# Tuning a helical minibinder against a phage integrase domain

The target, from a Bacillales protein containing a phage integrase SAM-like domain: MELAKGEGKELAHRGTTFADFFEHWIYLVKVNDVKETTFQNYVRTLGIVRNLFQDIQLKDLNDIVVQKKIDEYAKTHSRKTTHEVLRKIKTSLRDAYARGYIANDFARLVKTRGENPPK

The starting design, a 76-residue minibinder: DDFNFFLFLSEALEVVRRLVEAGVRPSRDELKDLIARIYRKYFGNPPSPDDSEDFRNAARFLIRLYAYLAREKAAQ

The two are predicted to dock like this:
């Protein structure tokens, strides 16, 4: 029996916040990673996610909400920093979709603030 | 098993966050013992915590996370 699928639906059913999901996800991707700088970057991103998304539940997340939060973050951070944060957020959301935690793969629709047509 | 592990990890993460918020500064051994007590709540014997690769990986992760969060709070 595929316990991972059951656990995924159970987690979404309980109304897990996106920030709590992201925290668990860091463990999943970093359990075998020994590089300190990579670890610190993911944990720094967790702090950003907690600040931006607070108690927003994973089931209530969509591209519009994520885009709005990233645009807020971009107002006080460089384009490079914003892109790196968004990349990790998008990777976590694609995993959430693949695991059945969210119904739609909406992460593709979110863009880094300030991306203009060819500069 | 996998469900119990996520419950263990969720509880252990909450404890780490609360230790940081309260300004409690356990030693590495004290923090590991606390994490082991939570692990035993969900897994008992066997496996002993130290004999489990899952426990060792989780403890390493949680201890590193605590150190980072405590340092960030102290800098603020």
């Amino acid at each position: 029996m595929e316990l991972a699928k059951g656990e995924g639906k159970e987690l979404a059913h309980r109304g897990t916040t996106f920030a709590d999901f992201f925290e668990h996800w860091i463990y999943l991707v970093k359990v075998n990673d020994v590089k300190e700088t990579t670890f610190q970057n993911y944990v720094r991103t967790l702090g950003i996610v907690r600040n931006l998304f607070q108690d927003i539940q994973l089931k209530d997340l969509n591209d519009i909400v994520v885009q709005k939060k990233i645009d807020e973050y971009a107002k006080t951070h460089s384009r490079k920093t914003t892109h790196e944060v968004l990349r990790k957020i998008k990777t976590s959301l694609r995993d959430a979709y693949a695991r059945g935690y969210i119904a739609n793969d909406f992460a593709r629709l979110v863009k880094t603030r300030g991306e203009n047509p060819p500069k | 098993d996998d469900f119990n592990f996520f419950l263990f990890l969720s509880e252990a993460l909450e404890v780490v966050r609360r230790l940081v918020e309260a300004g409690v500064r356990p030693s590495r051994d004290e923090l590991k013992d606390l994490i082991a007590r939570i692990y035993r709540k969900y897994f008992g014997n066997p496996p002993s915590p130290d004999d489990s690769e899952d426990f060792r990986n989780a403890a390493r992760f949680l201890i590193r996370l605590y150190a980072y969060l405590a340092r960030e709070k102290a800098a603020q």

The site was a largely helical surface, with aromatic and hydrophobic residues such as H24, Y27, F39 and V43 flanked by the acidic E23 and E36. The binder's first helix set F5, F6 and L9 against the H24/Y27 patch, while its R17 formed a salt bridge with target E23. Its third helix brought F61, R64, L65 and Y68 to the area around F39 and V43.

All structures and binding effects here were computed, not measured. Each variant was built on the best design so far, called the working design, and compared with it. Edits always refer to binder residues.

## The two contact helices

The first variant combined F3S, F61Y and R64K, and was computed to be unfavorable. In the starting design, F3 had rested on target R14, F61 on I26, Y27 and F39, and R64 had paired with E36 while lying against F39. The variant could not be placed reliably, so its new contacts were unknown. Losing a ring, adding a hydroxyl in a greasy spot or shortening the cation could each have contributed.

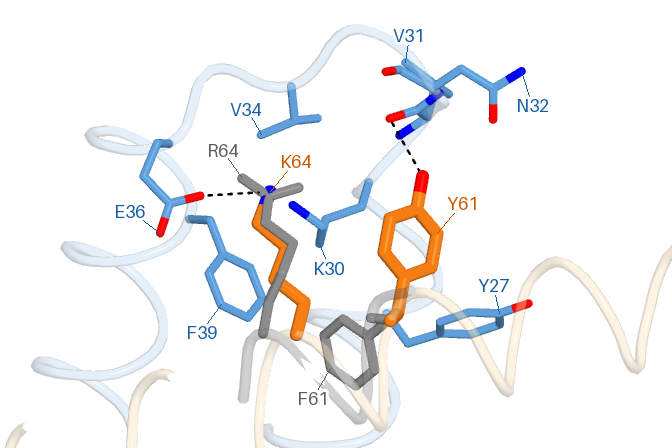
F61Y and R64K near target Y27, E36 and F39, with old side chains in gray, new ones in orange and target residues in blue. The close-ups each come from a single predicted structure, whose polar contacts are dashed; a bond that most other predictions lack is treated as absent in the text.

E72F, on the third helix, brought a large predicted loss. The glutamate had made no lasting contact with the target, and the phenylalanine version had no dependable binding mode. The contacts offered no explanation.

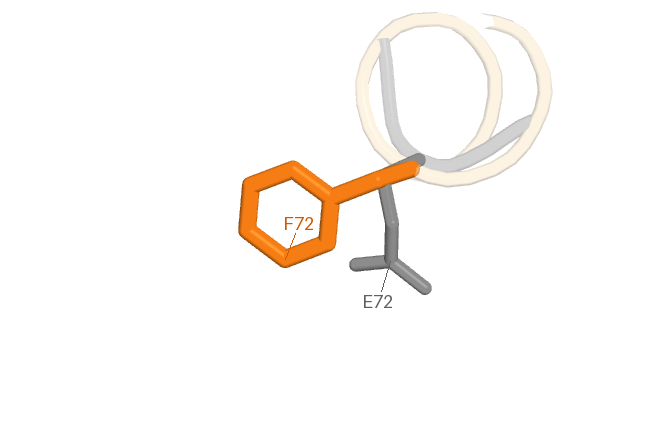
E72F, overlaid on the earlier pose, with no target residue near enough to draw.

Together, F3Y, L9F and N57D were computed to be unfavorable. F3 had lain against target R14, L9 against H24 and Y27, and N57 against V31. The new complex was uncertain. Crowding at position 9 or a charge beside a valine may have hurt, but the edits could not be separated.

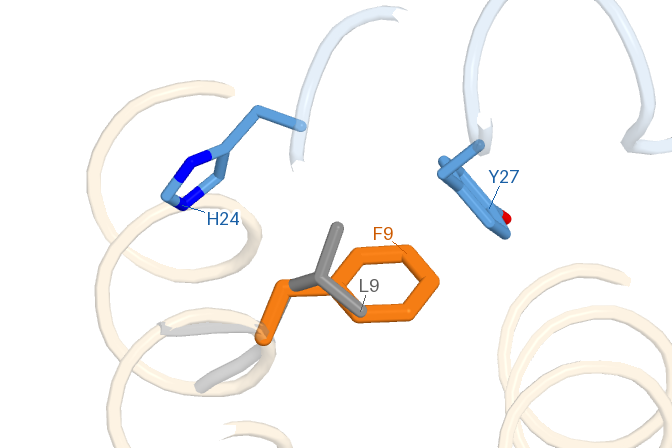
L9F beside target H24 and Y27, overlaid on the earlier pose.

A58F gave a predicted loss. The third-helix alanine had only grazed target Y27, and the variant found no convincing placement. Perhaps the gap there was too narrow for a ring.

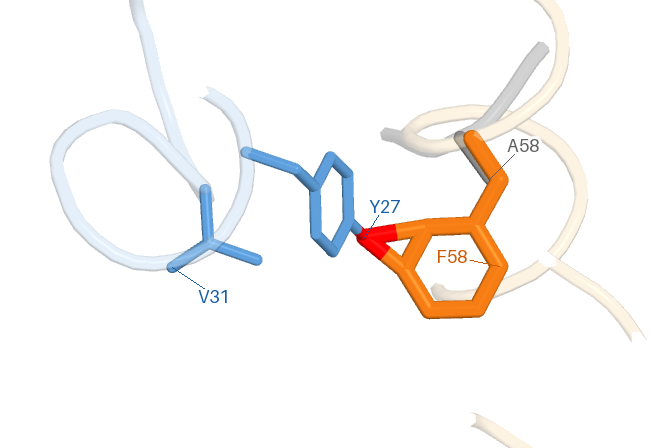
A58F with target Y27 and V31.

Even the conservative L13I was computed to be unfavorable. Leucine had leaned on target E23 from the first helix, and with isoleucine the binder's position became unclear. Isoleucine branches next to the backbone, which may have suited this helical position poorly.

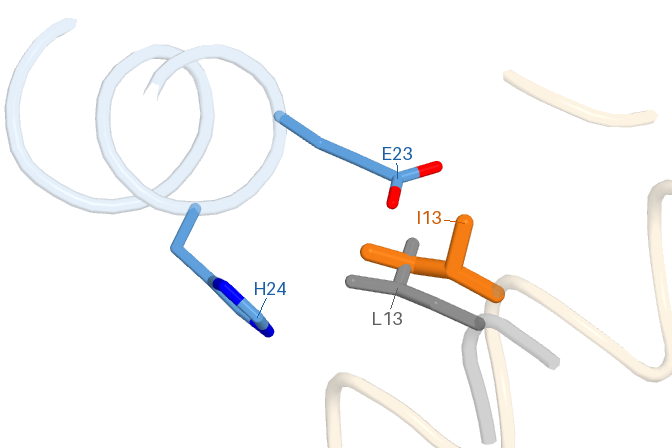
L13I next to target E23 and H24.

A large predicted loss followed from F5Y, L9H and L65D. All three original residues had made nonpolar contacts: F5 with target Y27, L9 with H24 and Y27, and L65 with F39 and V43. No trustworthy complex emerged. Burying an aspartate is usually costly, making L65D a plausible culprit, though every edit here added polarity.

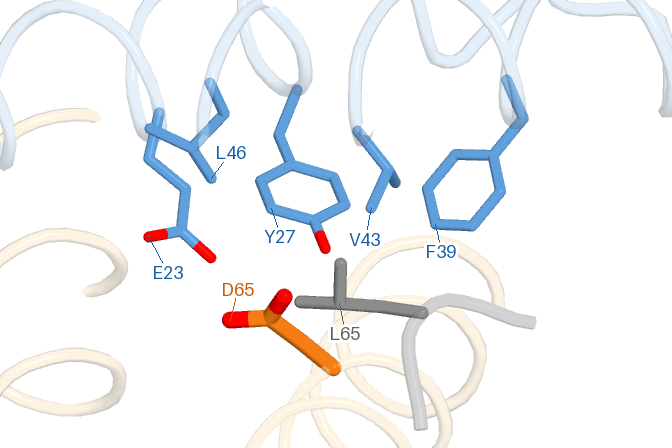
L65D among target residues including Y27, F39 and V43.

## Around target H24 and Y27

D54W was computed to be unfavorable. The third-helix aspartate had just brushed target Y27, and the tryptophan variant had no well-defined pose. As with A58F, adding a large ring at a marginal contact did not help.

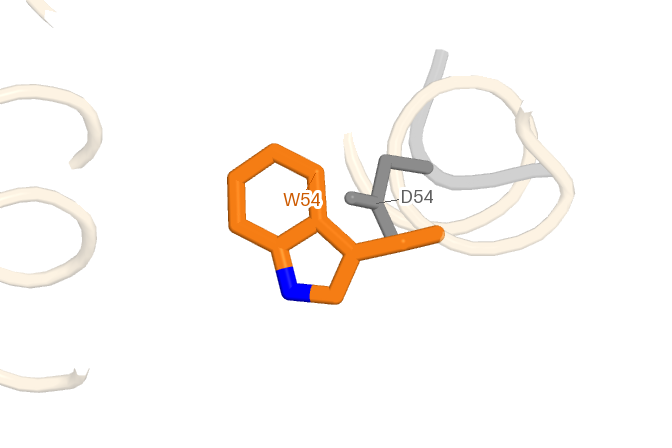
D54W, with no target residue within drawing range.

F6T was computed to be roughly neutral. Phenylalanine had rested on target H24, whereas threonine hardly reached it, and binder A58 settled against Y27. That new contact may have compensated, or the ring may have contributed little at this stage. The edit was not kept.

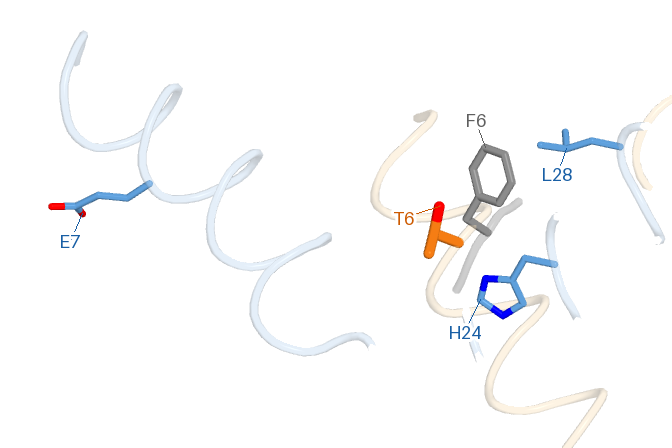
F6T with target E7, H24 and L28.

Combining F5Y, L7I and L9M produced a predicted loss. L7 had no persistent target contact, but F5 had met Y27, and L9 both H24 and Y27. The variant's placement was unresolved. This patch may be sensitive even to mild changes in shape or polarity, although no single edit could be blamed. The starting sequence remained the working design.

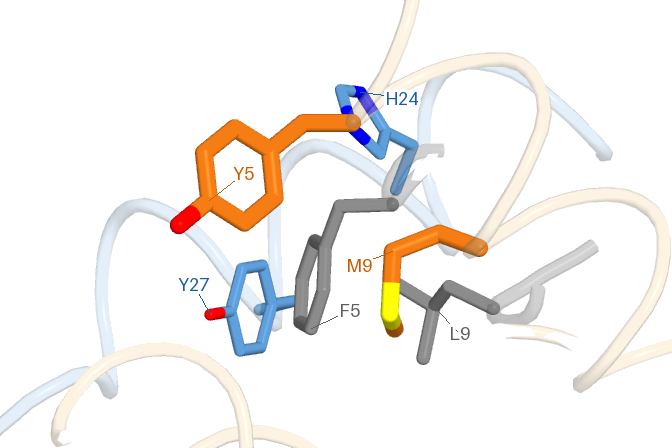
F5Y and L9M beside target H24 and Y27.

## From target E23 to the F39/V43 face

L13A, D50E and E72F together delivered a predicted gain. Alanine only skimmed target E23, where leucine had pressed against it. Position 50, in a loop, stayed out of steady contact, while the new F72 lightly touched target R44. Binder F6 also picked up packing against T16 and D20.

A smaller residue at 13 may have let the first helix settle differently, but neither L13A nor D50E was tested alone. Since E72F by itself had been a large predicted loss, its effect evidently depended on the accompanying edits. All three entered the working design.

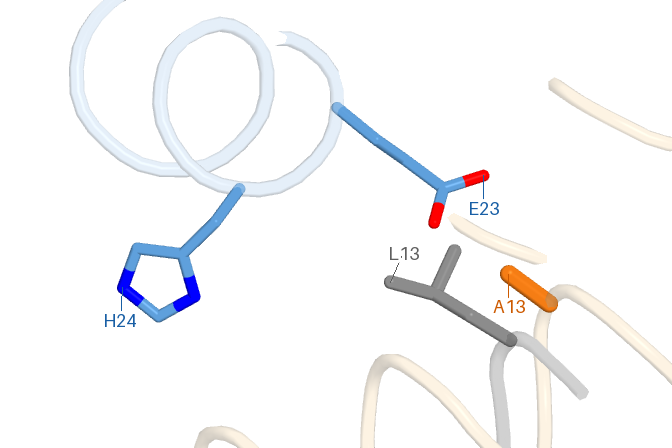
L13A next to target E23 and H24.

R64W was computed to be strongly unfavorable. The arginine had formed a salt bridge with target E36, donated a hydrogen bond to the D33 backbone and lain along F39. The tryptophan variant could not be positioned with confidence. An indole offers packing surface but no positive charge, so the missing ion pair probably mattered.

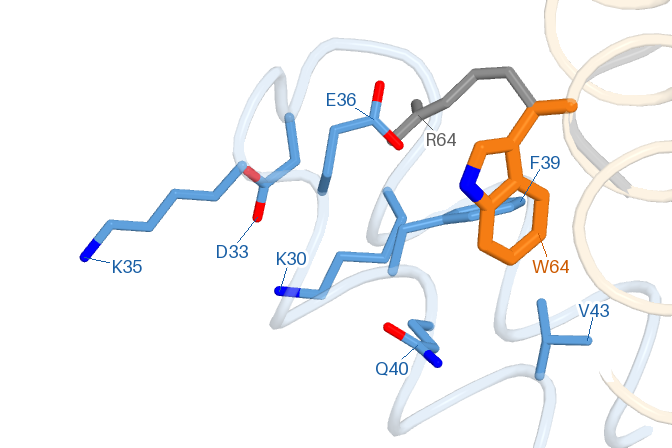
R64W near target D33, E36 and F39, overlaid on the earlier pose.

With Y68T came a large predicted gain. Threonine kept the tyrosine's contacts with target Q40 and V43, and binder F72, one helical turn along, now packed against those same residues. The likely reading is that the bulky tyrosine had kept F72 from the surface, and a compact side chain let both positions engage. Y68T joined the working design.

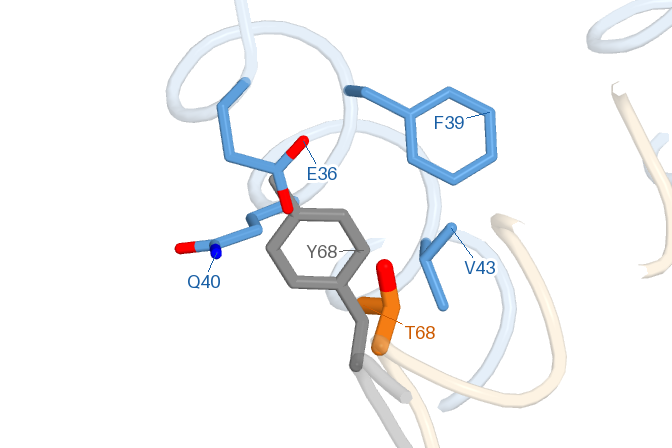
Y68T facing target E36, F39, Q40 and V43.

## The first helix near target E23

The charge reversal E14R resulted in a large predicted loss. Neither glutamate nor arginine held a steady contact with the target, so the interface did not explain it. An effect on the binder's own helix or overall charge was possible.

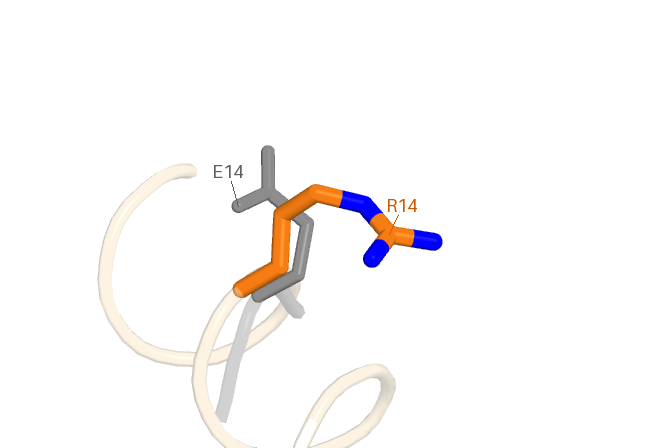
E14R, with no target residue close enough to be shown.

A13Y was computed to be unfavorable. In the working design, alanine sat against target E23. Tyrosine hydrogen-bonded to E23 and packed against it, H24 and Y27, but the binder adopted a different pose. The ring may have won its contacts by displacing a better overall fit, consistent with a preference for a small residue here.

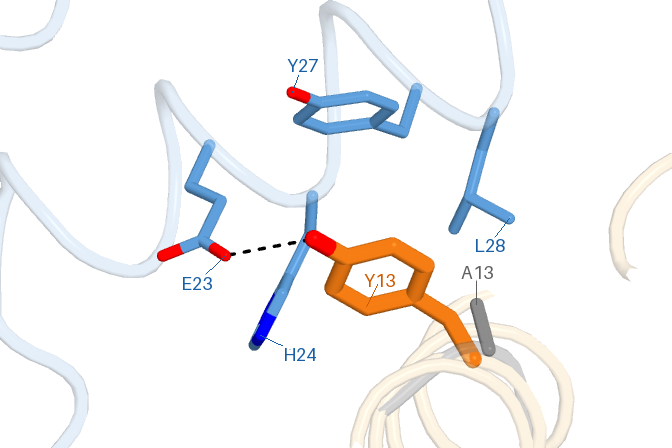
A13Y with target E23, H24, Y27 and L28, with the old binder overlaid on the new pose.

## Along the third helix

For R64D, the predicted loss was large. Arginine had been pairing with target E36, packing on F39 and hydrogen-bonding to the backbone, now at V34. The variant yielded no reliable complex. Aspartate would put a negative charge near E36 and could not donate that hydrogen bond, reinforcing the case for arginine.

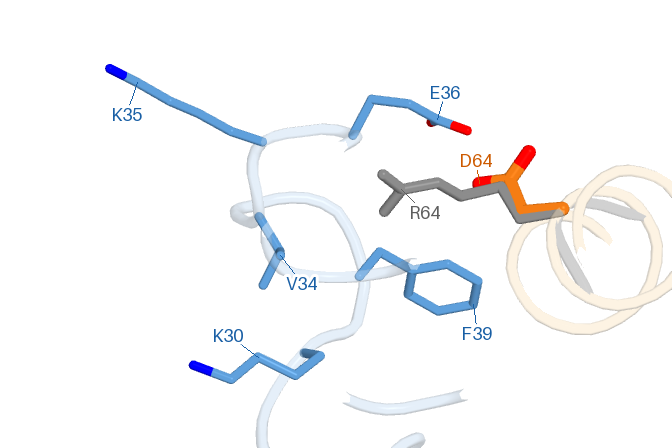
R64D near target V34, E36 and F39, overlaid on the earlier pose.

F5Y, A58P and L69R were jointly computed to be highly unfavorable. F5 had rested on target H24 and Y27, A58 had grazed Y27, and L69 had packed against V43. The variant's binding mode was undetermined. Proline could have disrupted the third helix, and arginine would have put charge at a hydrophobic contact. F5Y only ever appeared alongside other edits, so its own effect stayed unknown.

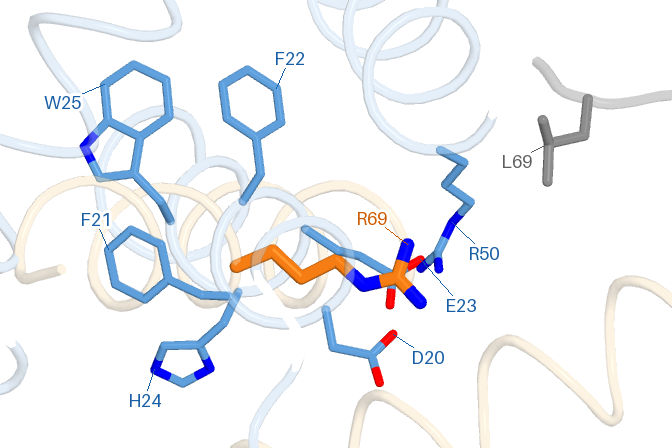
L69R overlaid on the earlier pose, with target residues D20 through W25 and R50.

## What this target wants

The best design overall carried L13A, D50E, Y68T and E72F. It was computed to be far more favorable than the start, with a confidently predicted interface.

Its sequence: DDFNFFLFLSEAAEVVRRLVEAGVRPSRDELKDLIARIYRKYFGNPPSPEDSEDFRNAARFLIRLYATLARFKAAQ

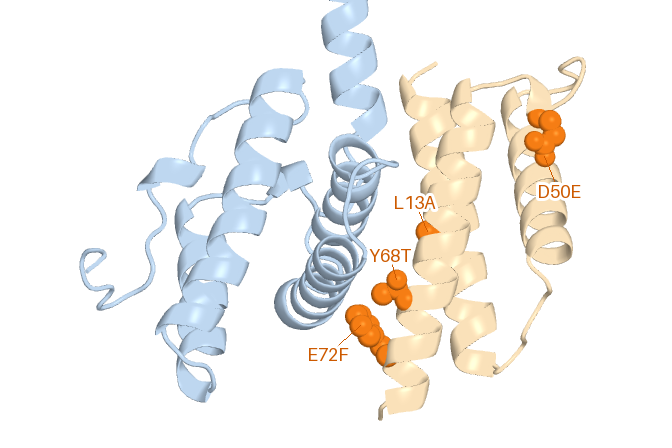
The final complex, with the target in pale blue, the binder in pale orange and side chains that differ from the start as orange spheres.

On the first helix, the predictions favored keeping hydrophobic F5 and L9 against target H24 and Y27. F6 extended that packing to T16 and F21, though threonine had been tolerated earlier. A small residue at 13 appeared to suit the approach to E23, which also paired with binder R17.

On the third helix, they favored F61 against target I26, Y27 and F39, leucines at 65 and 69 against V43, and arginine at 64 to reach E36 and the nearby backbone. The clearest single gain came from compact T68, with aromatic F72 already in place to share Q40 and V43.

The predictions argued against replacing R64, adding large rings at 13, 54 or 58, using isoleucine at 13 and reversing the charge at 14. Less directly, they discouraged polar residues in the hydrophobic contacts. Overall, they favored side chains small enough to let their neighbors reach the target over added bulk.